# Reading an antibody interface on Immunity protein 53

Our target was Immunity protein 53 from Paenibacillus.

Target sequence: MDYENIKRIEASVWGYFGSSYNVEVDLLNGKVIWSEGLYKVSEYVKQADTESMNTFIYGINNCRILNWEKNYNNLNILDGTHWSLKIELDDRIIEKSGSNAYPNEWEKFCNIIQKLTGKPFD

Starting antibody Fv, with heavy (HC) and light (LC) chains each numbered sequentially: VH: QVQLVQSGAEVKKPGASVKVSCKASGYTITDYAMNWMRQAPGQGLEWMGWIYLKKDKTKYADKFQGRVTFTLDTSISTAYMELSRLRSDDTAVYYCARVNGETYNFDYWGQGTLVTVSS VL: DVVMTQSPLSLPVTLGQPASISCRSSQSVNYSSWFTALHWYLQKPGQSPQLLIYKVSNRFSGVPDRFSGSGSGTDFTLKISRVEAEDVGVYYCMQSLFPPHTFGQGTKLEIK

Modelled complex:
Amino acid sequence: MDYENIKRIEASVWGYFGSSYNVEVDLLNGKVIWSEGLYKVSEYVKQADTESMNTFIYGINNCRILNWEKNYNNLNILDGTHWSLKIELDDRIIEKSGSNAYPNEWEKFCNIIQKLTGKPFD
Amino acid sequence: QVQLVQSGAEVKKPGASVKVSCKASGYTITDYAMNWMRQAPGQGLEWMGWIYLKKDKTKYADKFQGRVTFTLDTSISTAYMELSRLRSDDTAVYYCARVNGETYNFDYWGQGTLVTVSS
Amino acid sequence: DVVMTQSPLSLPVTLGQPASISCRSSQSVNYSSWFTALHWYLQKPGQSPQLLIYKVSNRFSGVPDRFSGSGSGTDFTLKISRVEAEDVGVYYCMQSLFPPHTFGQGTKLEIK
Repeated sequence: MDYENIKRIEASVWGYFGSSYNVEVDLLNGKVIWSEGLYKVSEYVKQADTESMNTFIYGINNCRILNWEKNYNNLNILDGTHWSLKIELDDRIIEKSGSNAYPNEWEKFCNIIQKLTGKPFD
Repeated sequence: QVQLVQSGAEVKKPGASVKVSCKASGYTITDYAMNWMRQAPGQGLEWMGWIYLKKDKTKYADKFQGRVTFTLDTSISTAYMELSRLRSDDTAVYYCARVNGETYNFDYWGQGTLVTVSS
Repeated sequence: DVVMTQSPLSLPVTLGQPASISCRSSQSVNYSSWFTALHWYLQKPGQSPQLLIYKVSNRFSGVPDRFSGSGSGTDFTLKISRVEAEDVGVYYCMQSLFPPHTFGQGTKLEIK
């Protein structure tokens, strides 16, 4: 798996009855953008240092995000919670998403995002 | 089959309150949020908000905040909308509709309840 | 508030002919590349609204395949391939991404 070839990650979680969060991580230059809400009007921009970025890269490797299925859906739950993940590599873009269903590592992934940003992502 | 049956038409004076009922059948009323909206005569639709007991949440549109209350009696599968301090511009047909939280739409609607506010 | 603008507001159509209704939002109602909270409802004369199309292009249960929806971002279209007498009524688009949820003004379809 080409975790060192990942250049950019975009992730979102949103729900009809809950909060909405978005994150963009540029792994090449360390720029992190977090935002809240469907309008993305509350925005936080951070320049992550090398140690923080290395911890993040190690974390997503341990979550095995490149091995996640393309889609996770639970049609029996009408909670309206959705998530998306976009992974940009040197040679391709991988997109994954879900509705009321999650990879086993989802909570760990959210914690890694929160550690990087200091902001909610859940 | 899903069905929402609302209470009958009402005539109210300005300053009064009205409570519209919406009885659900064909599903468990707490599994979906219940949405409320209205339509003034000859006009379009206006969203009022929703109640979702499964998550213990209620959302009111800002325009109605402080005047509207949504409640739900699960023992008789019935949702209620109460609007207080009625004005003549509250004259409308009031609808309940079930929220599909997965797709963010209103998939089944009640037949509507005409509320007329006149002095 | 997100303003939903429909055109035309009045749509006389000959039976068996196609019809097309436009809906434009004042800002994008697309949360992600695969989630757009734009829906179409039909209110037949004397009835409550009924769901036709959800999330741009998905027909609700029991809706005939002569109804189709398309569009993205801020521009959306409802098409009826062959209008039937039972299609008479007022068509509304609605966005449900942003509270307050808002409807278009309605398009009244009539048989001429």

Every structure and binding outcome here was predicted by computer rather than measured.

## Around target Tyr16 and Phe17

With LC Pro99→Gln in place, predicted binding was stronger than for the starting design. The start had no reliable pose to compare, but the new glutamine in CDR-L3 hydrogen-bonded to the backbone of target Tyr16. Proline's side chain cannot do that, which may explain the gain. This candidate became the reference, the best design so far and the base for further changes.

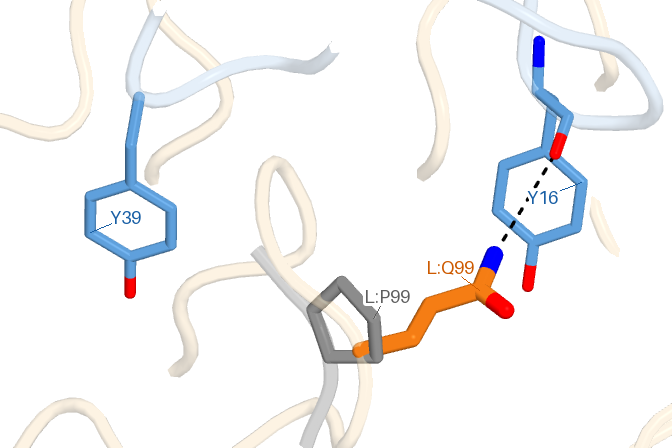
LC Pro99→Gln, with the old side chain in gray, the new one in orange, and target Tyr16 and Tyr39 in blue. These views use one predicted model apiece and draw its polar contacts as dashes; the text counts only contacts that most of the models share.

Our model estimated that HC Tyr104→Lys together with LC Ser32→Thr greatly diminished binding. The CDR-H3 tyrosine had rested against target Tyr16 and hydrogen-bonded to its backbone, while the CDR-L1 serine had no consistent partner. That made the lost tyrosine the likelier cause, although this candidate could not be placed with confidence.

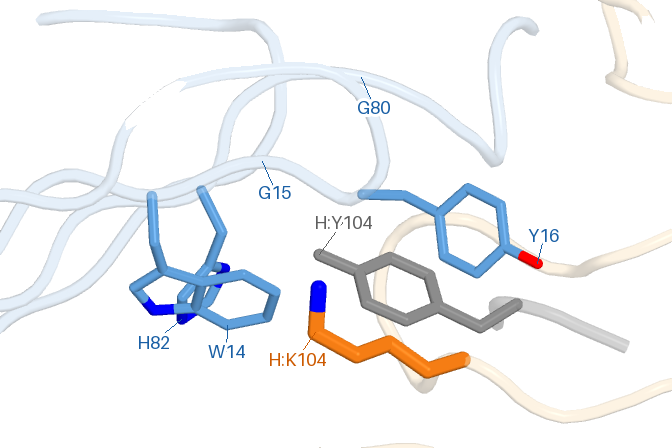
HC Tyr104→Lys beside target Tyr16, Gly80 and His82.

Set against the reference, HC Tyr32→Phe, Tyr104→Asp and Phe106→Pro came off worse in predicted binding. Besides HC Tyr104's hold on target Tyr16, HC Tyr32 had leaned on target Leu78, and HC Phe106 had grazed Tyr16. No dependable pose emerged, so we could only suspect the missing ring at HC 104 or a CDR-H3 loop distorted by proline.

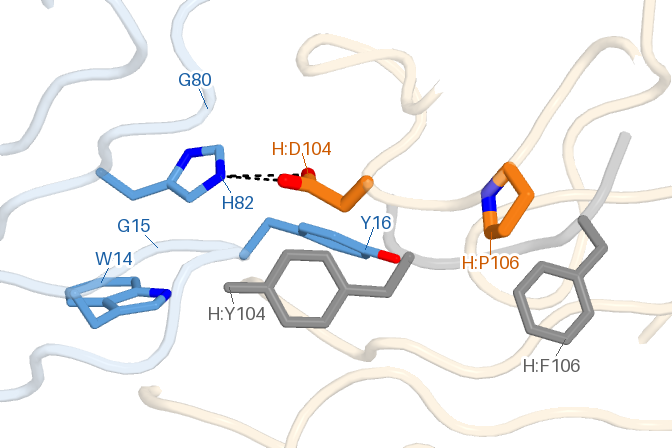
HC Tyr104→Asp and Phe106→Pro near target Trp14, Tyr16 and His82.

Once HC Ala33→Val, HC Tyr52→Phe and LC Tyr31→Val were introduced, the antibody became a weaker binder in the model. Both HC residues had touched target Phe17, with Tyr52 also hydrogen-bonding to target Asp79. LC Tyr31 had lain against target Trp14, Ser20 and Leu38 and bonded to Asn22. The new pose was uncertain, but losing both hydroxyls and the LC ring plausibly mattered.

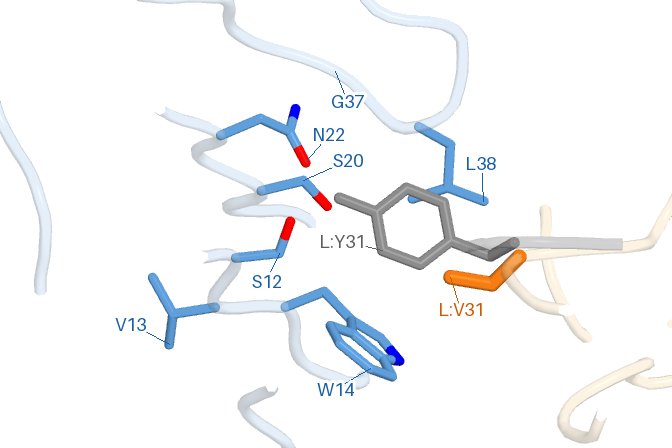
LC Tyr31→Val among target Trp14, Ser20, Asn22 and Leu38.

The candidate with HC Tyr32→Ser, Tyr52→Trp and Tyr104→His showed poorer predicted binding. These tyrosines had met target Leu78, Phe17 and Tyr16, respectively, so every HC binding loop was altered at once. Without a trustworthy pose, we could not apportion the loss.

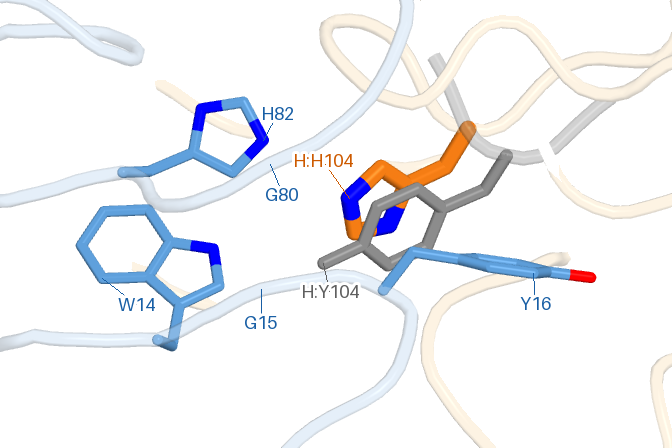
HC Tyr104→His with target Tyr16, Gly80 and His82.

## The light chain at target Leu38 and Tyr39

With LC Phe98→Tyr in place, computed binding was about the same as for the reference. Either ring at this CDR-L3 position sat against target Leu38 and Tyr39, and the added hydroxyl found no hydrogen-bond partner on the target. Phenylalanine stayed.

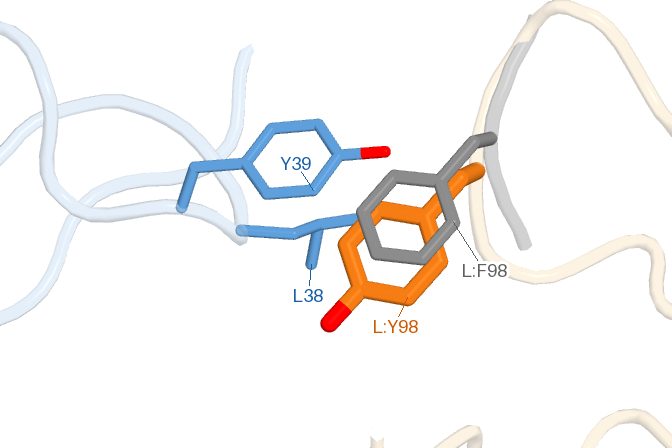
LC Phe98→Tyr beside target Leu38 and Tyr39.

Our model estimated that LC Gln27→Met left binding essentially unchanged. The CDR-L1 glutamine had both touched target Tyr39 and hydrogen-bonded to it, whereas methionine kept only the packing. Apparently the bond was worth little, or the greasier side chain made up for it. The reference kept its glutamine.

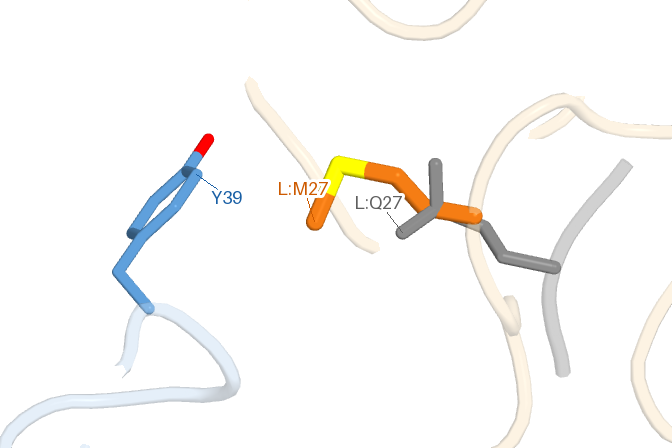
LC Gln27→Met next to target Tyr39.

## CDR-H3 and the target loop around Leu78

HC Asp31→Glu with HC Gly101→Leu, compared with the reference, held a large advantage in predicted binding. The glycine had made a backbone-to-backbone hydrogen bond with target Gly80; leucine instead nestled against target Tyr16, Phe17 and Leu78. HC 31 merely lost a faint touch on Leu78, so burying leucine among hydrophobic side chains was the likelier explanation, though it was not tested alone.

The neighbors adjusted too. HC Tyr104 picked up target Gly80, HC Glu102 switched its hydrogen bond from target Ser99 to Asn73, and HC Tyr52 and Lys55 let go of target Asp79. Both changes entered the reference.

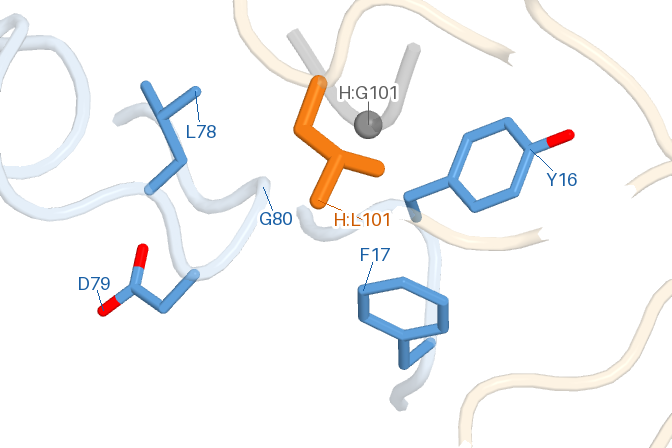
HC Gly101→Leu among target Tyr16, Phe17, Leu78 and Gly80.

Once HC Glu31→Asp, HC Glu102→Asp and LC Phe98→Val were introduced, the antibody was predicted to bind more tightly. The shorter acid at HC 102 kept its backbone bond to target His82, traded target Asn73 for Asn100, and settled against Leu78, suggesting a better fit. HC 31 made no steady contact either way. LC Val98 only brushed target Tyr39, which gained packing from LC Val2 and a bond from the LC Ser28 backbone while losing its bond to LC Gln27. No single change could claim the credit, and all three were carried forward.

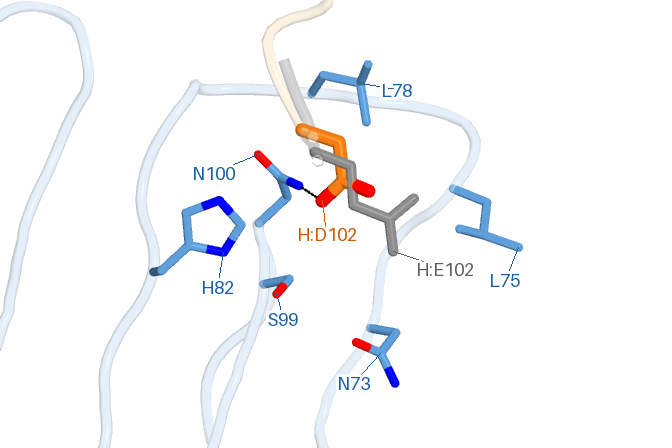
HC Glu102→Asp with target Asn73, Leu78, His82 and Asn100.

## The target strands at Trp14 and His82

The candidate carrying HC Asp102→Glu, LC Tyr31→Trp and LC Val98→Thr showed poorer binding in the model. Glutamate retained the backbone bond to target His82 but lost Leu78 and Asn100. Tryptophan kept the tyrosine's packing and reached target Ser12, yet gave up the bond to Asn22. Threonine added packing on target Leu38 and Tyr39, so the lost contacts seemed to matter more than the new ones.

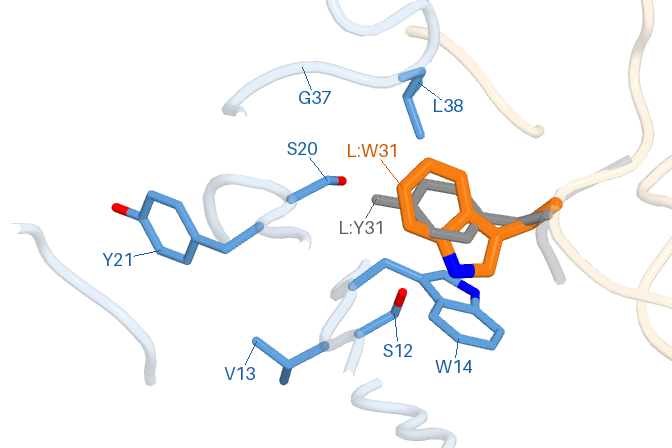
LC Tyr31→Trp near target Ser12, Trp14, Ser20 and Leu38.

With HC Tyr104→Glu and LC Tyr31→Thr in place, predicted binding was far weaker than for the reference. Glutamate still touched target Tyr16 and bonded to His82, but the hydrogen bonds to the Tyr16 and Gly80 backbones were gone. Threonine reached only target Trp14, and HC Asp102 lost its contacts as well. Each tyrosine had combined broad packing with hydrogen bonding, which these smaller replacements apparently could not match.

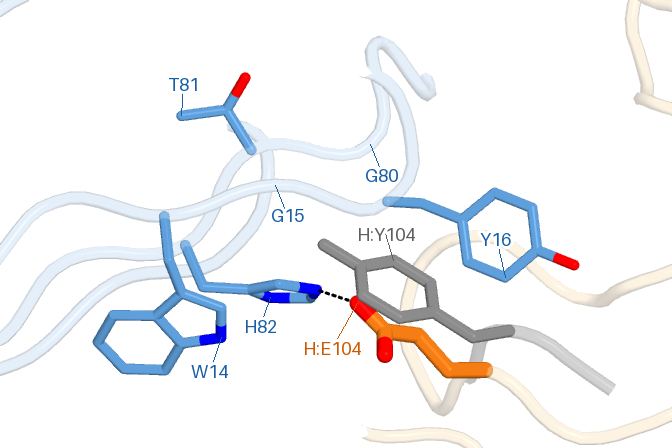
HC Tyr104→Glu beside target Tyr16, Gly80 and His82.

## Across the target's aromatic residues

Our model estimated that HC Tyr52→Ala with LC Ser33→Glu diminished binding. Alanine in CDR-H2 still touched target Phe17, though with less surface to offer. The serine had only skimmed target Glu95, and its replacement put one negative charge near another. Repulsion, reduced packing or both may have outweighed the new contacts from HC Lys55 and Lys57.

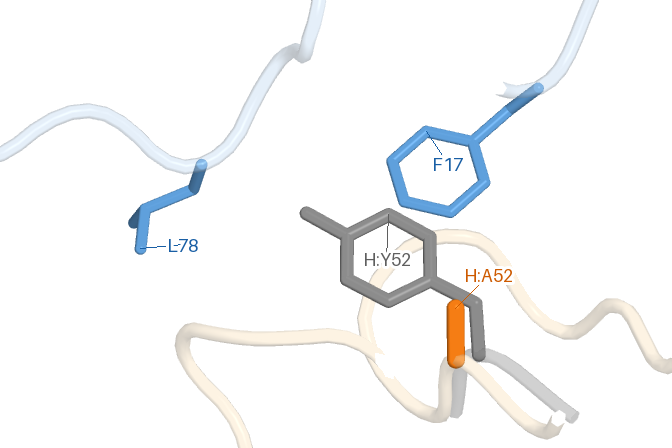
HC Tyr52→Ala with target Phe17 and Leu78.

When LC Ser32→Arg plus LC His101→Arg faced the reference, predicted binding favored the reference by a wide margin. By now LC Ser32 lay against target Trp14 and bonded to Ser84; arginine kept Trp14 but bonded to target Ser12 and Asn22 instead. LC Arg101 preserved the histidine's contacts with target Tyr16 and added a bond to its backbone. These local contacts did not explain the drop. The cost may have come from accommodating bulky positive charges, or from HC Asp102 losing target Leu78 and Asn100.

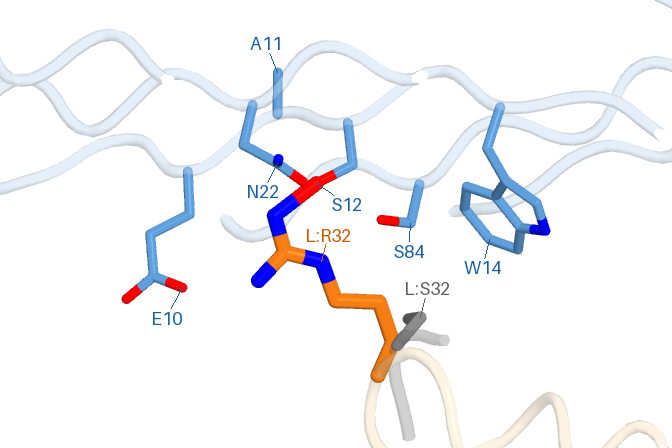
LC Ser32→Arg among target Ser12, Trp14, Asn22 and Ser84.

Once HC Leu101→Ile and LC Asn30→Ser were introduced, the modelled antibody became a weaker binder. Isoleucine kept target Tyr16 and Phe17 but met Gly80 in place of Leu78, while HC Tyr104 left Gly80 and bonded to the backbone of target Gly15. LC 30 scarcely reached target Leu38 in either form, which suggested that isoleucine, branching closer to the backbone, fitted less well.

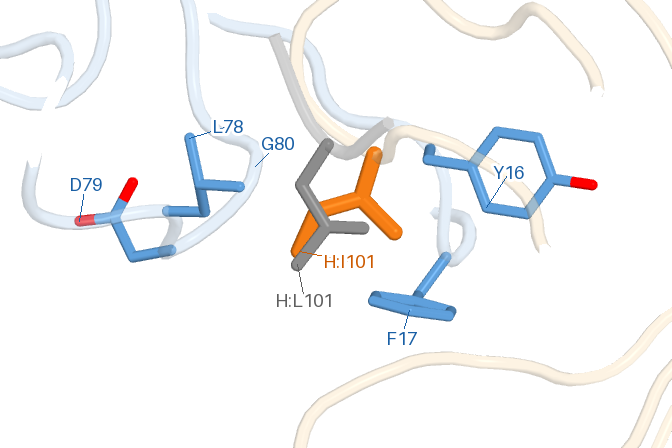
HC Leu101→Ile near target Tyr16, Phe17, Leu78 and Gly80.

## The whole interface

The best design overall carried HC Gly101→Leu, HC Glu102→Asp, LC Phe98→Val and LC Pro99→Gln. It had a confidently modelled interface and far better predicted binding than the start.

Its sequence was: VH: QVQLVQSGAEVKKPGASVKVSCKASGYTITDYAMNWMRQAPGQGLEWMGWIYLKKDKTKYADKFQGRVTFTLDTSISTAYMELSRLRSDDTAVYYCARVNLDTYNFDYWGQGTLVTVSS VL: DVVMTQSPLSLPVTLGQPASISCRSSQSVNYSSWFTALHWYLQKPGQSPQLLIYKVSNRFSGVPDRFSGSGSGTDFTLKISRVEAEDVGVYYCMQSLVQPHTFGQGTKLEIK

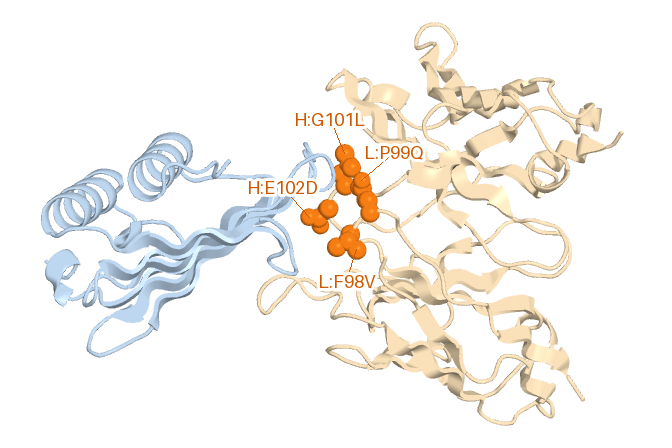
The final complex, with the target in pale blue, the binder in pale orange, and side chains that differ from the start as orange spheres.

So what did this target want? The predictions favored surrounding target Tyr16 and Phe17. That meant leucine at HC 101, reaching across to target Leu78, with aromatic support from HC Trp50 and Tyr52. It also meant hydrogen bonds to the target backbone from tyrosine at HC 104 and glutamine at LC 99. Nearby, they favored a short aspartate at HC 102 toward target Asn100, and tyrosine at LC 31, which bonded to target Asn22 and joined LC Trp34 and Phe35 on target Trp14.

LC 27 and 98 appeared more forgiving. The changes to avoid, all judged in combination with others, were replacing HC Tyr104 or LC Tyr31, moving the branch at HC 101, putting arginines at LC 32 and 101, and placing an acid beside target Glu95.